# Side-chain preferences of a minibinder for a ribosomal subunit interface protein

A lone tryptophan near the C terminus marks the site studied here, on the ribosomal subunit interface protein of Chryseobacterium.

Target sequence, possibly a single domain: MFDLPIEKAKILKQKTEDFKTKLNQEFITHSSSDKSIEIKISILGNIKEINTTASVDITHIIPLLNEAINEAKSIYEIRLAEMYQQEMKNLWNG

Starting minibinder, 82 residues: QSDEEVLELIEEALEVAESDPDRFRREAEEVFDGLSDEHKEVVRIFDRVFPRNAKDDGEYFVMLLELLAILLYAELADEEED

Here is the predicted structure of the unmutated complex.
């Protein structure tokens, strides 16, 4: 009885860590409209690659970085909430 | 509020969840107000992702409080490890 919430907490902690590791191996690509800048970013929000044509300066890249991060964050939030809902069903209902 | 105090509030709220729905709602709101910023963000994520369903609002709050209790226990278990 006293072990039930702690054991569930250990399971959920491990599932959350595994889940985040998986999301960090999934990527989206966000591109400028003319395709001169492409940003590859994991669902966890880690930037993998930035591909540019020559002569693109940082002032053009920064807004696209923020857009890519926000896109990844939106996907992450949906995936996280769905994972928690499913794990609560598994932990309490068997 | 400390993690232990928030856990006590969660347990108190869950004890009245069926018998006194109005008190349950007030105590659940008190739990939310006492959460760390990290755990408040979990609640906000749930509110953005899962629209409230008019059929069974109490079940949503019970699940949410149970999740928060588990997350708080996970933090306490981490403090026991090196």
């Amino acid at each position: 009885m006293f072990d039930l919430p702690i054991e569930k907490a250990k399971i959920l902690k491990q599932k959350t860590e595994d889940f985040k590791t998986k999301l960090n191996q999934e990527f989206i690509t966000h591109s400028s409209s003319d395709k001169s800048i492409e940003i590859k970013i994991s669902i966890l929000g880690n930037i993998k690659e930035i591909n540019t044509t020559a002569s693109v300066d940082i002032t053009h890249i920064i807004p696209l970085l923020n857009e890519a991060i926000n896109e990844a964050k939106s996907i992450y939030e949906i995936r996280l909430a769905e994972m928690y809902q499913q794990e609560m069903k598994n932990l309490w209902n068997g | 509020q400390s993690d232990e105090e928030v856990l006590e509030l969660i347990e108190e709220a869950l004890e009245v969840a069926e018998s006194d729905p109005d008190r349950f709602r007030r105590e659940a709101e008190e739990v939310f107000d006492g959460l760390s910023d990290e755990h408040k963000e979990v609640v906000r994520i749930f509110d953005r992702v899962f629209p409230r369903n008019a059929k069974d609002d109490g079940e949503y709050f019970v699940m949410l409080l149970e999740l928060l209790a588990i997350l708080l226990y996970a933090e306490l278990a981490d403090e026991e490890e090196d």

All structures and outcomes described here are predicted, and none has been measured.

At the start, binder helix 3 lies against target Glu77, Ile78, Ala81 and Tyr84, while helix 5 spans the target's N-terminal region and its Met88 and Trp92. Each step edits the binder and is compared with the working design, the best one so far.

## 1. Y73M and D78T

Together, Y73M and D78T in helix 5 are predicted to stabilize the complex. Tyr73 rests on target Pro5, whereas the flexible Met73 reaches target Ile6. Thr78 gives up the aspartate's salt bridge to target Lys13 and only grazes it, and binder Leu71 gains contact with target Tyr84. Better nonpolar packing may outweigh the lost charge pair, though neither edit can be credited alone. Both are carried forward.

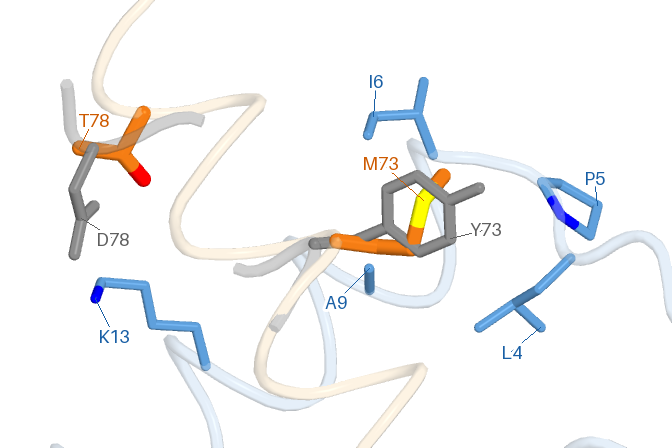
Y73M and D78T beside target Pro5, Ile6 and Lys13, with old side chains gray, new ones orange and target residues blue. Each close-up shows one of several predicted models, with close polar atoms joined by dashes; only those that persist from model to model count as bonds in the text.

## 2. R48T and A69V

The variant with R48T and A69V is far inferior by the score. In the working design, Arg48 in helix 3 forms a salt bridge with target Glu77, and Ala69 in helix 5 touches target Phe2. The variant cannot be placed reliably, perhaps through lost charge pairing or crowding by valine, and is dropped.

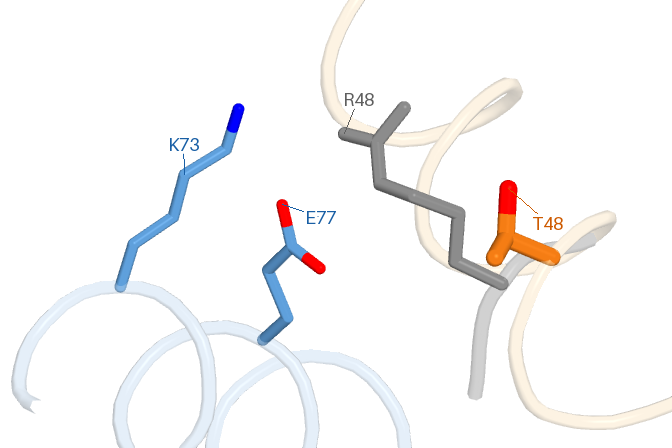
R48T overlaid on the earlier pose, near target Lys73 and Glu77.

## 3. L14E and E75R

L14E with E75R is expected to give a much weaker binder. Leu14 in helix 1 lies against target Phe2, while binder Glu75 has no steady partner. A carboxylate would suit that aromatic ring poorly, but the variant's position is uncertain and the edits are not separated. Neither is kept.

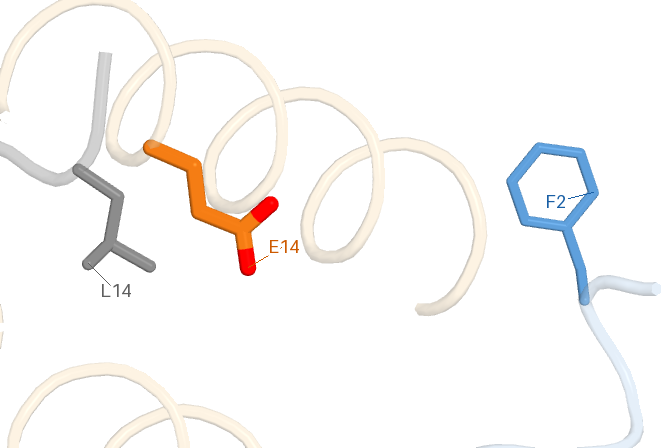
L14E beside target Phe2.

## 4. V49I and L71F

V49I and L71F are predicted to destabilize the complex greatly and are discarded. Binder Val49 fits among target Glu77, Ile78 and Ala81, and binder Leu71 meets target Tyr84. Both replacements remain hydrophobic but add bulk, so overfilling at either position could explain why no dependable arrangement emerges.

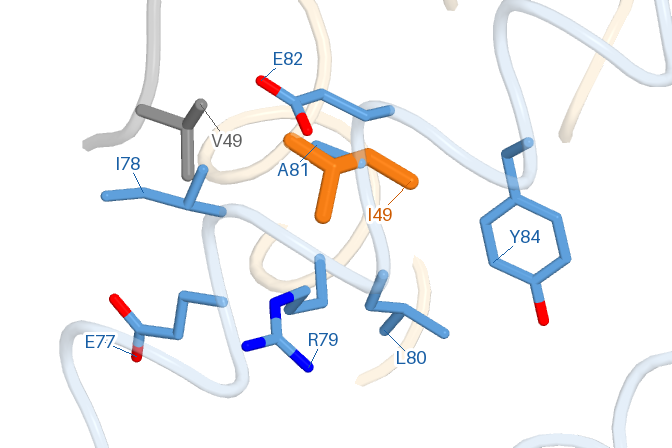
V49I superimposed on the earlier pose, with target Glu77, Ile78 and Ala81.

## 5. A74I

A74I is far inferior by the score, so alanine stays. Its methyl group, on helix 5, sits against target Ala9. Contact between such short side chains suggests closely spaced helices with little room for isoleucine, although the variant offers no trustworthy structure to confirm this.

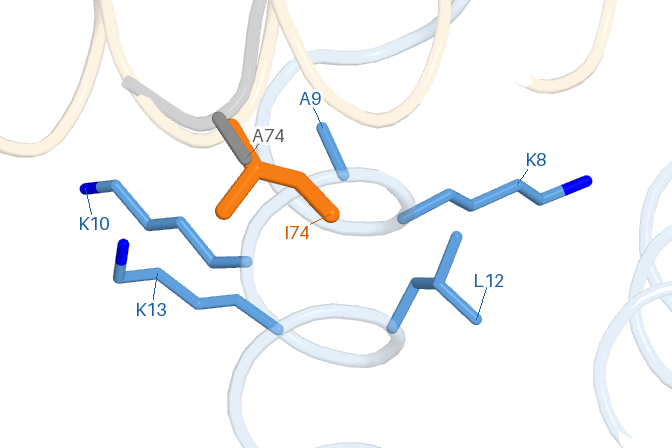
A74I laid onto the earlier pose, near target Ala9, Leu12 and Lys13.

## 6. M63I

A much weaker binder is expected from M63I, which is rejected. Met63 in helix 5 leans on target Met88, whereas the isoleucine variant finds no clear placement. Hydrophobicity alone seems insufficient, and methionine's reach and flexibility may matter.

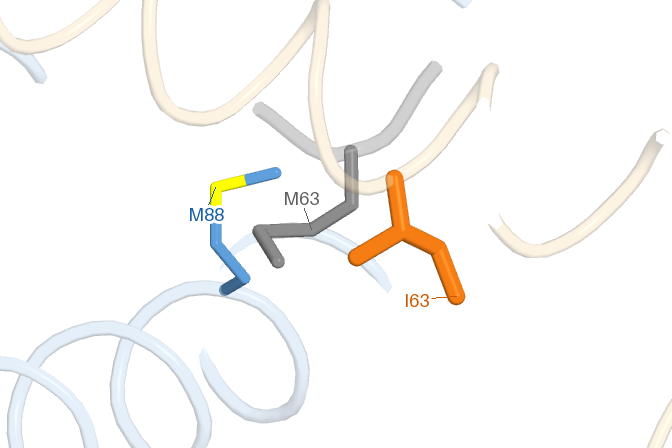
M63I next to target Met88.

## 7. E66F

E66F is predicted to destabilize the complex severely and is set aside. Glu66 in helix 5 both touches target Trp92 and hydrogen-bonds to it. Phenylalanine's ring cannot supply that bond and is bulkier, either of which might account for the unresolved binding mode.

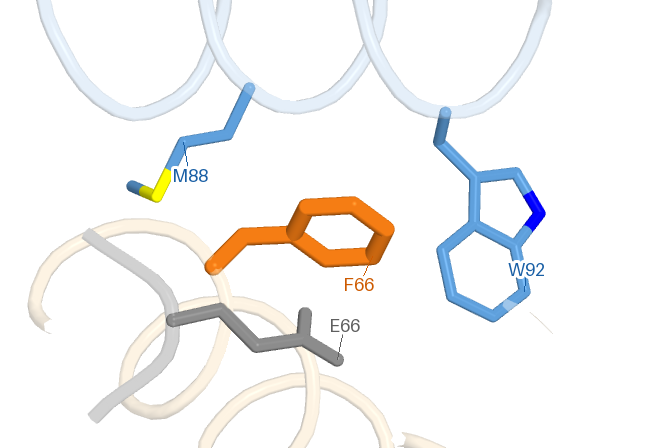
E66F with target Met88 and Trp92.

## 8. I10F and F46T

Combining I10F and F46T proves far inferior by the score, and both are dropped. Ile10 in helix 1 has no lasting target contact, but Phe46 in helix 3 covers target Ala81 and Tyr84. Trading that ring for a small polar group plausibly explains the uncertain placement, though I10F may contribute.

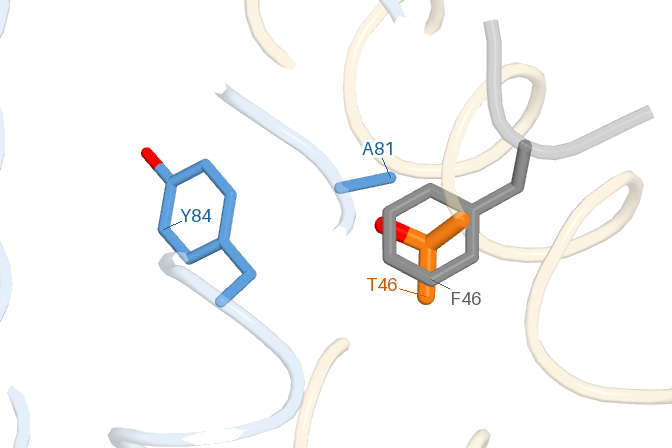
F46T facing target Ala81 and Tyr84.

## 9. D3R

With D3R, the design is expected to be a much weaker binder, so aspartate remains. Asp3 in helix 1 makes no consistent contact with the target, yet the charge reversal leaves no reliable complex. The contacts do not explain this result.

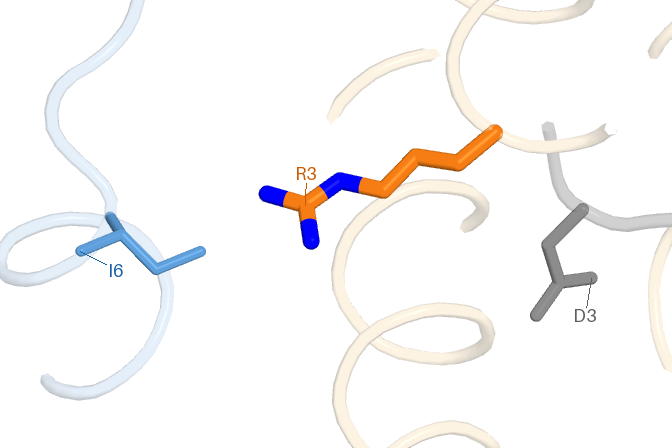
D3R overlaid on the earlier pose, with target Ile6.

## 10. E41H and E75A

E41H plus E75A is predicted to destabilize the complex greatly. Glu41 in helix 3 lies near the like-charged target Glu77, and Glu75 in helix 5 lacks a regular partner. Removing a repulsion would ordinarily help, so these contacts leave the ill-defined complex unexplained. Both glutamates stay.

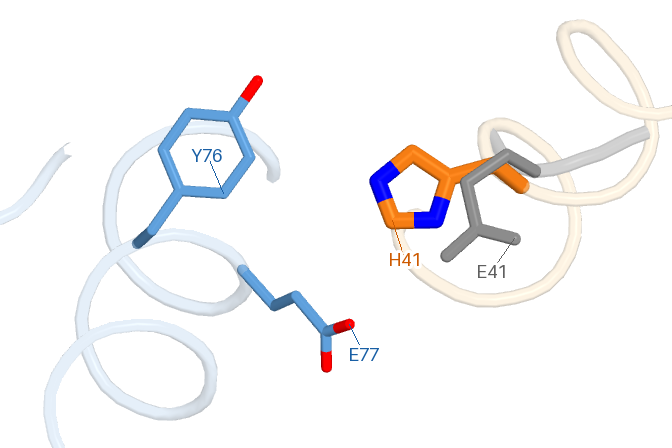
E41H near target Tyr76 and Glu77.

## 11. L14F

By the score, L14F is far inferior and is not retained. Binder Leu14 contacts target Phe2, but an aromatic replacement yields no convincing arrangement. Together with step 3, this suggests a preference for leucine's shape as well as its nonpolar character.

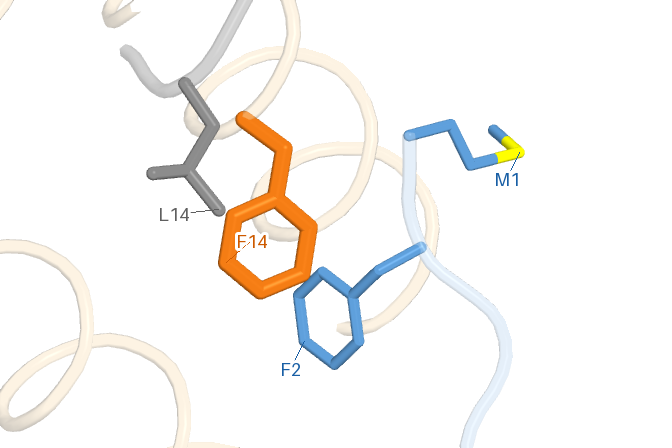
L14F superimposed on the earlier pose, beside target Met1 and Phe2.

## 12. R48L

R48L is expected to make a far weaker binder and is discarded. Leucine removes a positive charge near target Lys73, but also the salt bridge to target Glu77, and the binder's position becomes uncertain. The bridge appears to outweigh the repulsion, consistent with step 2.

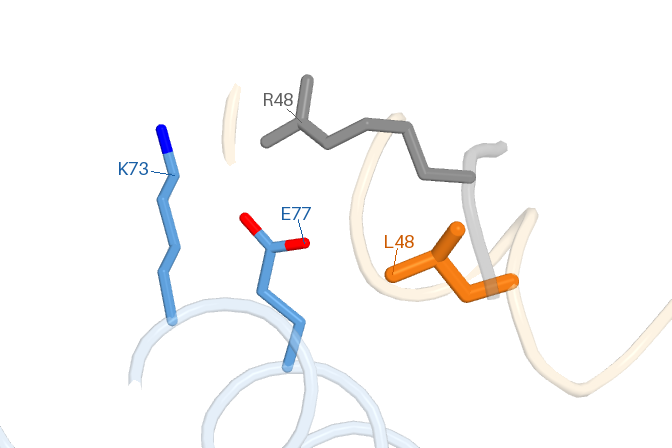
R48L with target Lys73 and Glu77.

## 13. V42K

A large destabilization is predicted for V42K, so valine stays. Val42 in helix 3 rests against target Tyr84, while the lysine variant has no settled orientation. A long, charged chain probably substitutes poorly for a compact nonpolar contact with the ring.

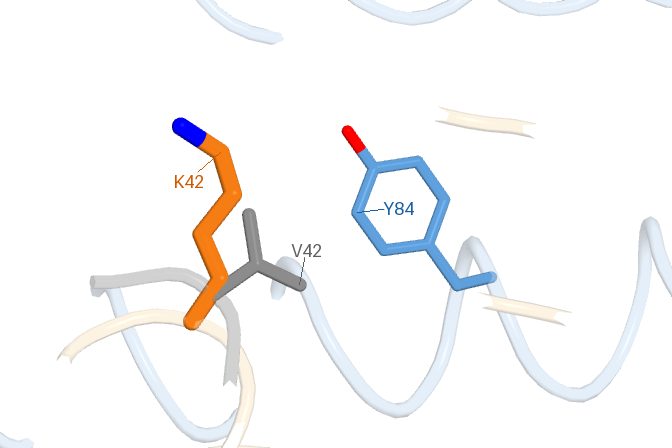
V42K beside target Tyr84.

## 14. F46V

F46V is inferior by the score and is rejected. Valine keeps target Ala81 but loses target Tyr84, which binder Phe50 now touches. Binder Arg44 gains a salt bridge to target Glu77 and replaces Arg48 near target Lys73, while binder Val49 loses target Glu77 and Ile78. Helix 3 seems to shift without its large ring, and the new contacts apparently fail to compensate.

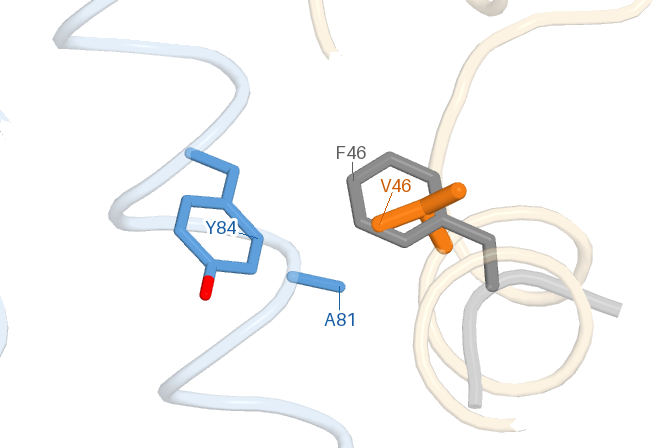
F46V opposite target Ala81 and Tyr84.

## 15. M63E

M63E is expected to give a weaker binder, and methionine is retained. Glutamate only brushes target Met88, and binder Arg48 no longer lies close to target Lys73. Reduced nonpolar packing is the likely cost. The penalty is smaller than for isoleucine, perhaps because glutamate, like methionine, is unbranched near the backbone.

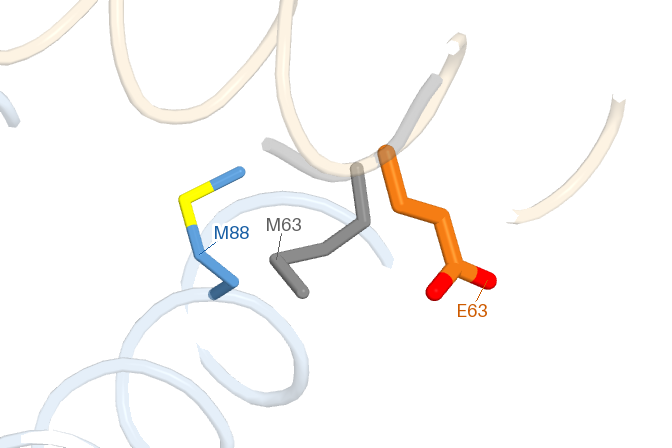
M63E next to target Met88.

## 16. M73L

M73L is predicted to stabilize the complex and joins the working design. Where binder Met73 touches target Ile6, leucine also engages target Leu4 and Ala9. Its forked tip probably fills this nonpolar patch more fully than a linear chain.

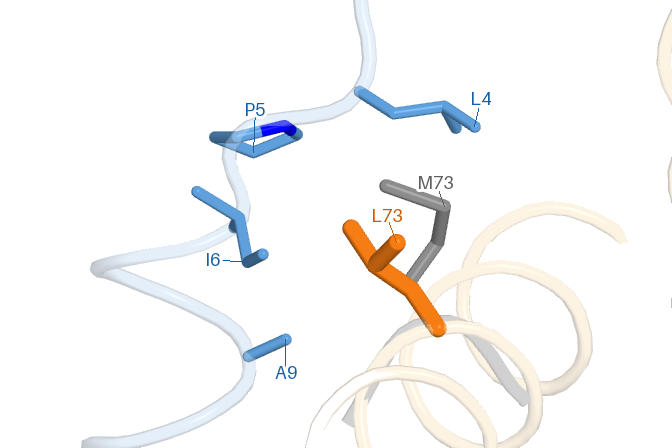
M73L among target Leu4, Pro5, Ile6 and Ala9.

## 17. I70L

I70L in helix 5 is superior by the score and is carried forward. Leucine retains target Pro5, Ala9, Leu12 and Met88, and exchanges target Leu91 for Lys8 and Trp92. Binder Leu73 gains target Pro5, while binder Ala77 loses target Ile6. Moving the branch away from the backbone may improve the fit where the target's two ends meet.

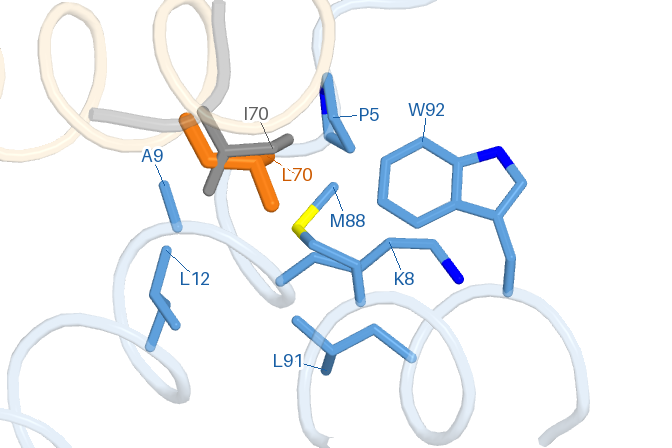
I70L amid target Pro5, Lys8, Ala9, Leu12, Met88, Leu91 and Trp92.

## 18. V42G

V42G is expected to produce a much weaker binder and is dropped. Glycine has no side chain to offer target Tyr84, and no credible complex results. It may also loosen helix 3. As with lysine, loss of valine's compact packing is a reasonable explanation.

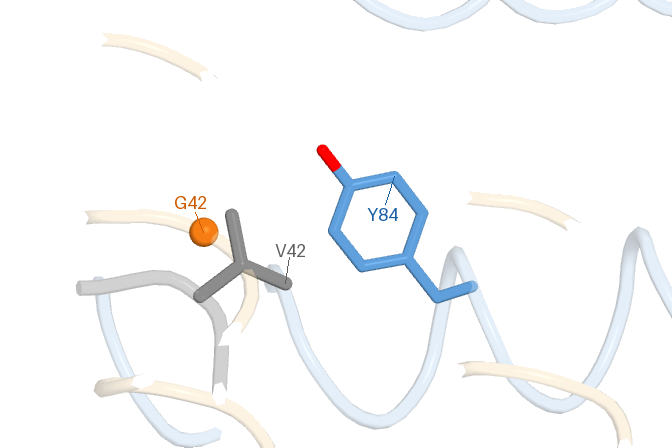
V42G facing target Tyr84.

## 19. L70V

L70V is predicted to destabilize the complex, so leucine remains. Valine keeps target Ala9, Leu12 and Met88 and adds Leu4, but loses Pro5, Lys8 and Trp92. Binder Glu66, Leu71 and Ala77 gain target Phe2, Tyr84 and Lys10 respectively, while binder Glu11 and Leu73 lose target Phe2 and Pro5. Valine, branched like isoleucine but shorter, probably underfills the pocket.

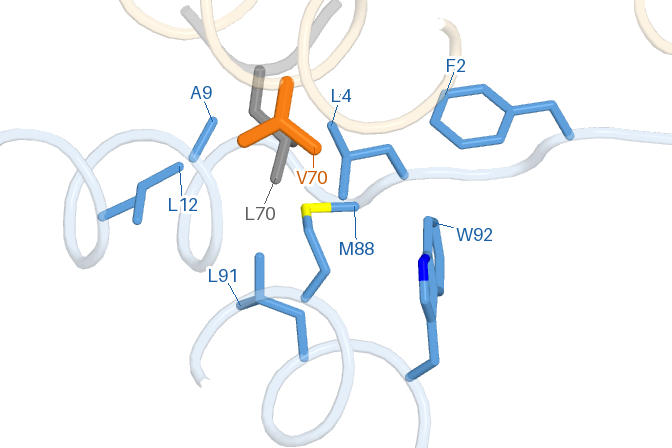
L70V with target Leu4, Ala9, Leu12, Met88 and Trp92.

## What the target favors

The best design carries I70L, Y73L and D78T and is far superior to the start by the score. In its confidently modelled interface, binder Thr78 hydrogen-bonds to target Lys13.

Final sequence: QSDEEVLELIEEALEVAESDPDRFRREAEEVFDGLSDEHKEVVRIFDRVFPRNAKDDGEYFVMLLELLALLLLAELATEEED

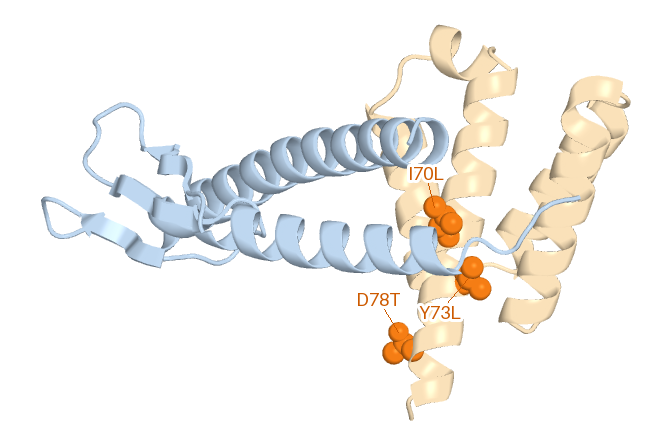
The final complex, with the target pale blue, the binder pale orange and side chains that differ from the start as orange spheres.

The predictions favor closely fitted nonpolar side chains along binder helix 5. Leucine at 70 bridges the target's N-terminal region and its Met88 and Trp92, and leucine at 73 covers target Leu4, Pro5, Ile6 and Ala9. Position 63 prefers flexible methionine, and 74 a small alanine. On helix 3, Val42 and Phe46 support target Tyr84, while Leu14 in helix 1 meets target Phe2. Among polar residues, the predictions favor binder Arg48 opposite target Glu77 and binder Glu66 beside target Trp92.

They disfavor charge at binder positions 42 and 63, smaller side chains at 42, 46 and 70, and added bulk at 14, 66 and 74. Enlarging 49, 69 or 71 is suspect too, though tested only in pairs. Even a position without steady target contact, such as binder Asp3, cannot be assumed free to change.